The target is the ferric uptake regulation protein of an Actinomycetota bacterium.

Target sequence: MHHAPEILKKEGHKLTPQRLLVWRVLEEGKHYTANQIHEKIIKKLPGVDLVTVYRTLELLSKHNFVQESTFDSGPAHYEITDQIGHTHVVCRQCKRIEHFEEEKLLTMIKEVCKKKNFDTENIEINISATCKSCLSKAN

Starting nanobody binder, numbered sequentially along the chain: QVQLQESGGGLVEAGGSLRLSCLGSGLTYSFILMGWFRQAPGKEREFVASISRRGTRTNYADSVKGRFTISRDNAKNTVYLQMSSLKPEDTAVYYCAGFYSIFEYVWGQGTQVTVSS

Folding the sequences together gives this model.
């Protein structure tokens, strides 16, 4: 008999239908705010409140199933931790996306942090740029 | 399904160090998280440490923070637990785990760590 994973059992947490629905939304592979997750969930389970969504996201984030990111001054976005293919450069003008090899970059970041006496617990990479095509068209 | 096999356990004096290894039979990169748990005699299995797929996130139980370090080598399909400043309270069977999701996961067979005073 398999119970909820031991990683989630601390403090008596259960895999409720509401918590499973939060996870199912995140399995879509996109990042969402808590309000966006809530809007999707209430279509299937109208009684779920936003507090339940936040508490679920906090639990999943505490255990690193979910990661939180903040863009500018907006609300936090949530997604499944370390999704493959989420390291990219986006052109600000034409929105062209380039994917690049991230393992070497992550290794360098960890090495830099270790040299400065920090243990890395969280690495978030955001890259905005202008591609050469868009630069050529300026003027 | 990836199978997990721990190694590196043994007997060590208090204050000593051990390094545990967890080898996957296939691509451990398929797990969202991998981690270490431990179970002392007569106690429930408890969380020790976790590491995300790409190694961007780690987490530790309060009782081991600063003494244990989790790491991974995806090319070798292996996750490590470096244990330092070991205490008699760290005596347990240590299990490696891989999580495909919040409800789908696999366990290794366990490796005994015994810390003598």
């Amino acid at each position: 008999m398999h119970h909820a994973p031991e990683i989630l059992k601390k403090e008596g947490h259960k895999l409720t239908p509401q918590r499973l629905l939060v996870w199912r939304v995140l399995e879509e592979g996109k990042h969402y705010t808590a309000n966006q997750i809530h809007e999707k969930i209430i279509k299937k389970l109208p009684g779920v409140d936003l507090v339940t969504v936040y508490r679920t996201l906090e639990l999943l984030s505490k255990h690193n199933f979910v990661q939180e990111s903040t863009f500018d001054s907006g609300p936090a976005h949530y997604e499944i931790t370390d999704q493959i293919g989420h390291t990219h450069v986006v052109c600000r003008q034409c929105k062209r996306i380039e994917h690049f090899e991230e393992e070497k970059l992550l290794t360098m970041i960890k090495e830099v942090c270790k040299k400065k006496n920090f243990d890395t617990e969280n690495i978030e990479i955001n890259i905005s740029a202008t591609c050469k095509s868009c630069l050529s068209k300026a003027n | 399904q990836v199978q997990l096999q721990e190694s590196g356990g043994g007997l060590v004096e208090a204050g000593g160090s051990l390094r545990l290894s967890c080898l996957g039979s296939g691509l451990t990169y398929s797990f969202i998280l991998m981690g270490w748990f431990r179970q002392a005699p007569g106690k429930e299995r408890e969380f020790v440490a976790s590491i995300s797929r790409r190694g961007t996130r780690t987490n530790y139980a309060d009782s081991v923070k600063g003494r244990f370090t989790i790491s991974r080598d995806n090319a070798k399909n292996t996750v490590y637990l470096q244990m330092s400043s070991l205490k008699p309270e760290d005596t347990a069977v240590y299990y490696c785990a891989g999580f495909y999701s919040i409800f789908e996961y696999v366990w290794g067979q366990g490796t005994q760590v015994t810390v003598s005073s």

All structures here are computed models, and the binding outcomes are predictions drawn from them, not measurements.

## Trial 1: L33Y

After L33Y, the binder is predicted to show a large loss in affinity relative to the starting design, the first reference. L33 in CDR1 rests against target N64 and F65. The variant has no reliable pose, perhaps because tyrosine fits this spot less well than leucine.

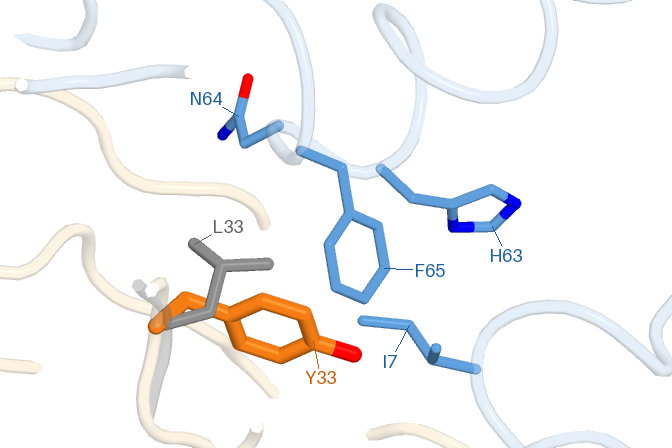
L33Y overlaid on the reference pose, with the old side chain gray, the new one orange, and target I7, H63, N64 and F65 blue. These views use one predicted model apiece and draw its polar contacts as dashes; the text counts only contacts that most of the models share.

## Trial 2: R53I+T56R+T58H

With R53I+T56R+T58H in CDR2, the binder is expected to bind less strongly. In the reference, R53 only grazes the target, but T56 hydrogen-bonds to target D82, and the T56 and T58 backbones pair with those of target I123 and E121. A long arginine at 56 may disturb this arrangement, though the variant's pose is uncertain and no change is isolated.

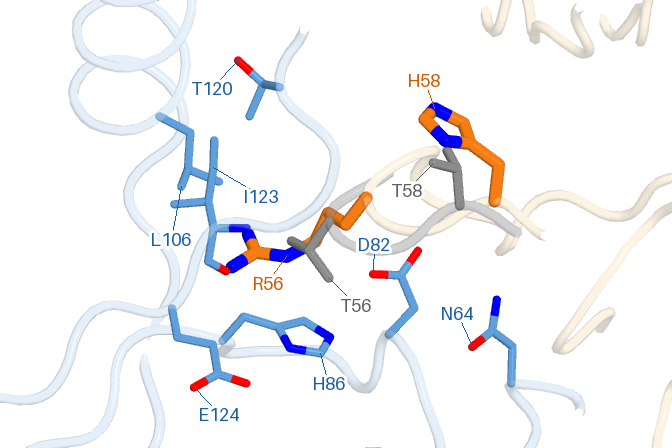
T56R and T58H near target N64, D82, L106 and I123.

## Trial 3: S101V

As a result of S101V, much predicted affinity is lost. S101 in CDR3 lies against target W23. Valine might seem a good partner for an aromatic ring, but the variant cannot be placed confidently, and the branched side chain may crowd or reshape the loop.

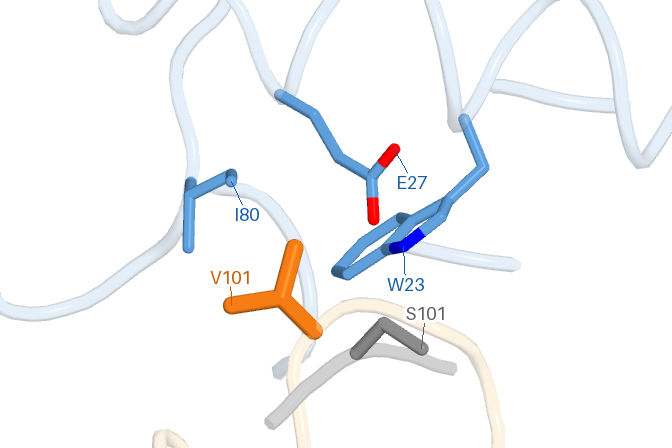
S101V near target W23, E27 and I80.

## Trial 4: L33S+R54I+F103R

After L33S+R54I+F103R, modelled affinity falls far below the reference. The changes shrink the side chain facing target F65, remove the charge that pairs with target D82, and put arginine where a ring meets target L20, W23 and R24. Any of these could explain why no dependable pose emerges.

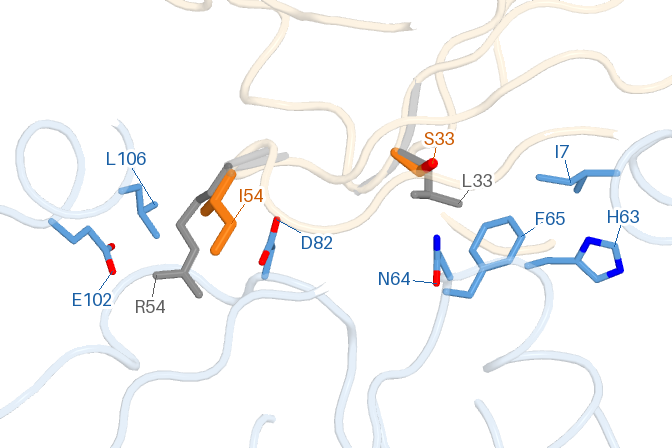
R54I and L33S overlaid on the reference pose, near target N64, F65 and D82.

## Trial 5: S52E+R53Y+S101L

Carrying S52E+R53Y+S101L, the binder is predicted to bind far less strongly. Its S52 hydrogen-bonds to target D82, so glutamate here could set two negative charges side by side. Leucine also adds bulk at 101, where valine fares poorly. The pose is unresolved, and the three effects cannot be separated.

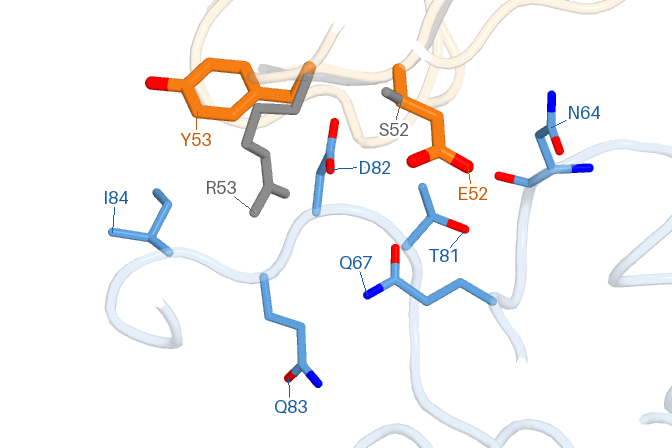
S52E and R53Y overlaid on the reference pose, near target T81, D82, Q83 and I84.

## Trial 6: R54L+I102L+Y105M

As a result of R54L+I102L+Y105M, predicted affinity is gained, and this variant becomes the reference. Binder position 54 gives up its salt bridge to target D82, but leucine keeps the backbone hydrogen bond and adds packing against target G85, H86 and E101. Next door, binder R53 now bonds to the backbone of target D82 and Q83 and forms a salt bridge with E101.

In CDR3, L102 adds target P5 and L60 to its contacts with L15, W23 and F65. Binder M105 meets target P5 as tyrosine does, while binder S101 leaves target W23. Better packing and a newly engaged R53 plausibly explain the gain, but this trial cannot apportion it.

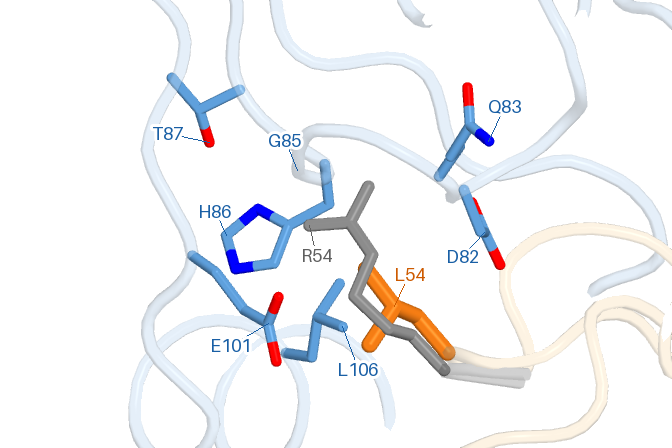
R54L near target D82, G85, H86 and E101.

## Trial 7: T28I

After T28I, the binder shows a large computed loss in affinity relative to the new reference. T28 in CDR1 has no lasting contact with the target, and the variant has no trustworthy pose, so the contacts do not explain the loss.

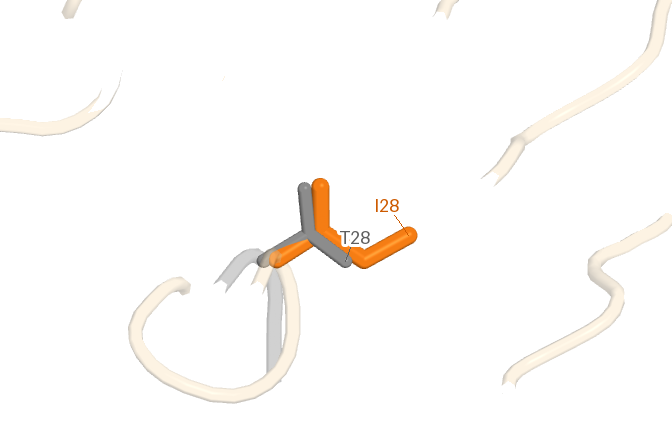
T28I overlaid on the reference pose, with no target residue close enough to draw.

## Trial 8: F103G

If changed by F103G, the binder is expected to bind much less strongly. F103 covers a hydrophobic patch formed by target L15, L20 and W23. Glycine removes the ring and may loosen CDR3, either of which could account for the lack of a settled pose.

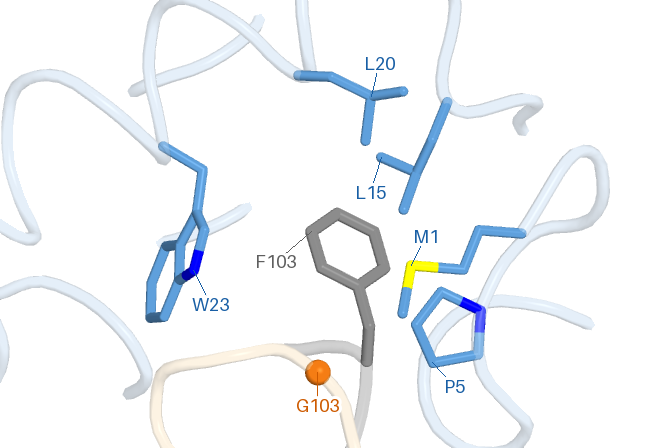
F103G overlaid on the reference pose, near target L15, L20 and W23.

## Trial 9: T58D

As a result of T58D, predicted affinity drops sharply. T58 holds target N64 and E121 through backbone hydrogen bonds, which aspartate could in principle keep. The variant's placement is uncertain, but repulsion from the acidic target E121 is a plausible cause.

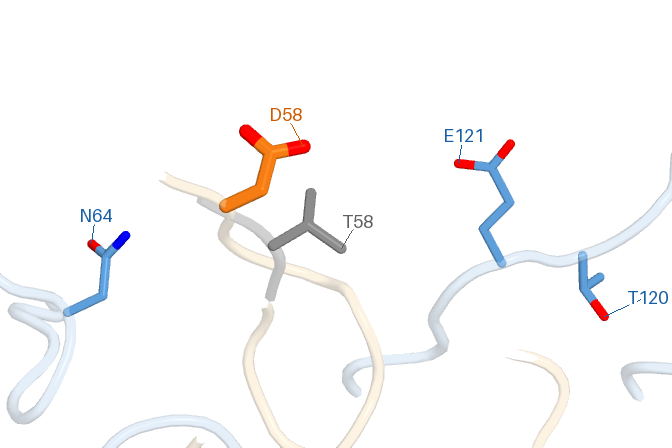
T58D near target N64, T120 and E121.

## Trial 10: T28I+L54R+L102I

After T28I+L54R+L102I, the binder is predicted to lose affinity relative to the reference. R54 regains its salt bridge to target D82, but binder R53 loses its bonds to target D82, Q83 and E101, and I102 no longer reaches target P5. These losses may outweigh the restored bridge. Binder I28 makes no stable contact, and it is unclear why this combination costs less than T28I alone.

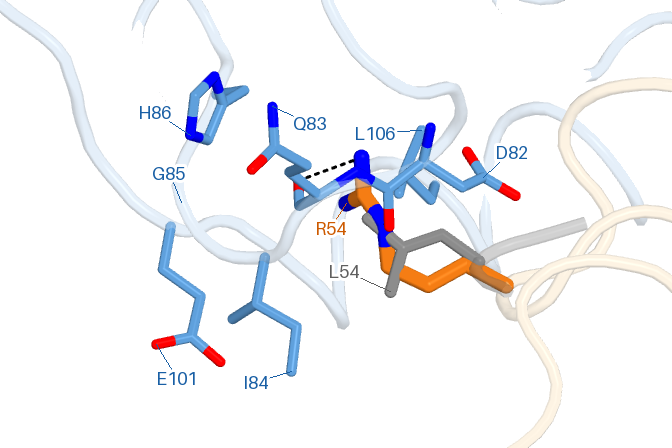
L54R near target D82, Q83, H86 and E101.

## Trial 11: R53Q+G55L+N59H

With R53Q+G55L+N59H, the binder is modelled to bind far less strongly. Glutamine lacks the charge that pairs R53 with target E101. Leucine adds bulk where G55 skims target D82 and K110, and histidine may disrupt the bond from N59 to the backbone of target K62. No convincing pose results, and no single change can be blamed.

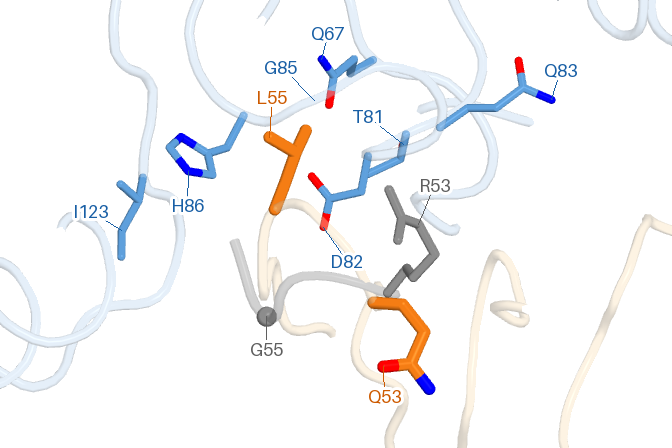
G55L and R53Q overlaid on the reference pose, near target T81, D82, Q83 and H86.

## Trial 12: T58K

As a result of T58K, predicted affinity rises, and the change joins the reference. K58 keeps both backbone hydrogen bonds, lies along target E121 and forms a salt bridge with target D119. Binder Y60 also gains a hydrogen bond to D119, while binder S52 loses its packing against target D82. Together with T58D, this suggests that the acidic target loop prefers a positive partner.

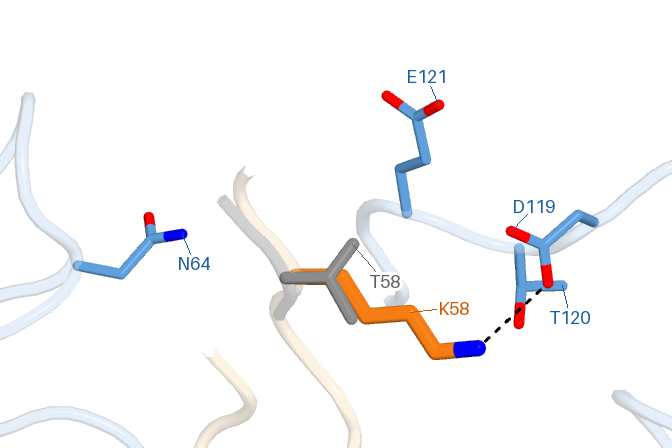
T58K near target N64, D119, T120 and E121.

## Trial 13: T28I

After T28I on the K58 reference, the binder again shows a large predicted loss in affinity. T28 still has no persistent target contact, and the variant cannot be placed reliably. An effect on CDR1 shape is possible, but the contacts offer no explanation.

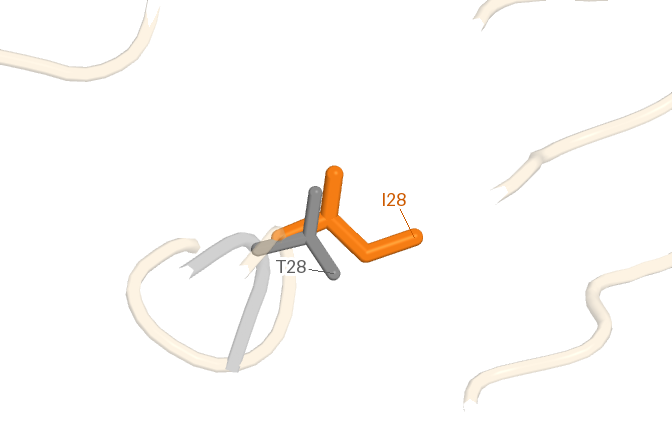
T28I overlaid on the reference pose, with no target residue in drawing range.

## Trial 14: Y29S

If changed by Y29S, the binder is expected to bind more strongly, and this variant becomes the reference. Y29 in CDR1 hydrogen-bonds to target E103, whereas serine has no regular partner. Elsewhere, binder S52 gains contact with target T81, binder F103 leaves target R24, and binder D73 comes near the like-charged target E103. These shifts do not readily explain the gain.

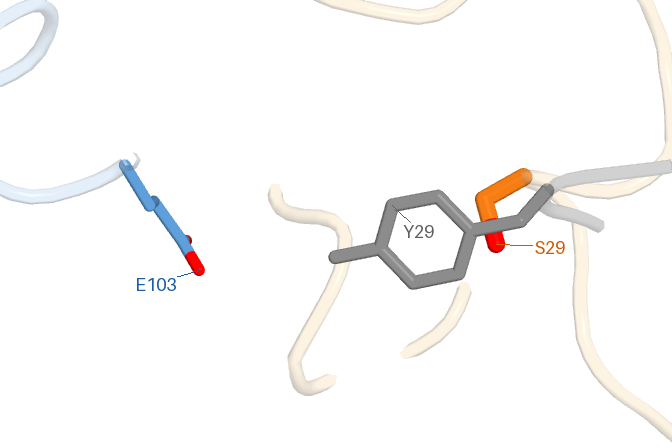
Y29S near target E103.

## Trial 15: L54R+K58T+L102I

As a result of L54R+K58T+L102I, which restores three starting residues, a great deal of predicted affinity is lost. R54 forms salt bridges with target D82 and E102 but lacks leucine's packing against target G85, H86 and E101. Binder T58 has no bridge to target D119, and I102 loses target P5 and L60. The cost is probably shared among these sites.

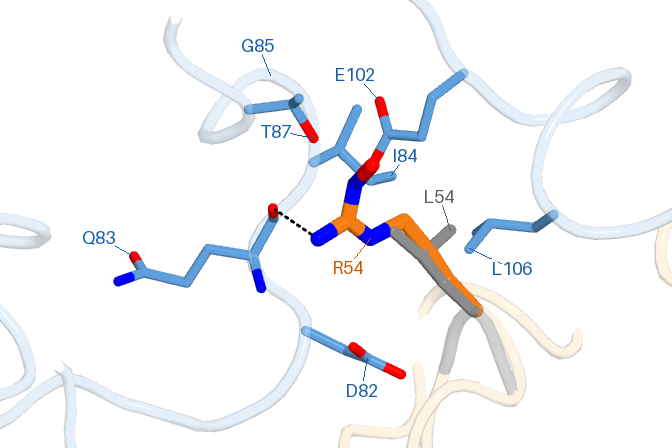
L54R near target D82, Q83, G85 and E102.

## Trial 16: L54R

After L54R alone, the binder shows a computed loss in affinity relative to the reference. R54 pairs with target E101, while binder R53 loses that same salt bridge and the packing against target G85 and H86 disappears. Leucine thus seems to suit 54 partly because it packs well without competing with R53. The loss is smaller than in trial 15, suggesting that binder K58, L102 or both also contribute.

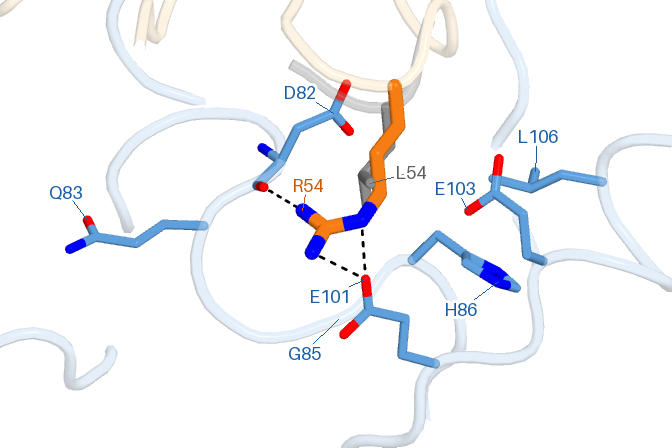
L54R near target D82, G85, H86, E101 and L106.

## The best design

The best design comes from trial 14 and carries Y29S+R54L+T58K+I102L+Y105M. It is predicted to bind far more strongly than the starting design, with moderate confidence in the modelled interface.

Final sequence: QVQLQESGGGLVEAGGSLRLSCLGSGLTSSFILMGWFRQAPGKEREFVASISRLGTRKNYADSVKGRFTISRDNAKNTVYLQMSSLKPEDTAVYYCAGFYSLFEMVWGQGTQVTVSS

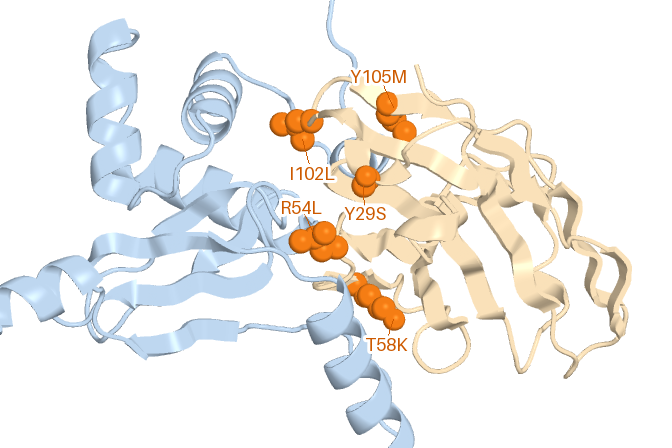
The final complex, with the target pale blue, the binder pale orange and the side chains that differ from the start as orange spheres.

## What this target wants

The predictions favor hydrophobic side chains against the patch around target L15, W23 and F65: leucine at binder 33, phenylalanine at 103 and probably leucine at 102, with a small serine at 101. Neither L102 nor M105 is tested alone.

In CDR2, the models favor S52, G55 and T56 around target D82, and backbone pairing from binder 56 and 58 to target I123 and E121. Positive charge appears useful where it has its own acidic partner, as with binder R53 at target E101 and K58 at target D119, while 54 does better with leucine than arginine. Within this loop, only 54 and 58 are tested by single changes.

The predictions argue against an acid at binder 58, tyrosine at 33, valine at 101 and removal of the ring at 103. They also favor keeping T28 and using serine at 29, although neither holds a steady contact with the target.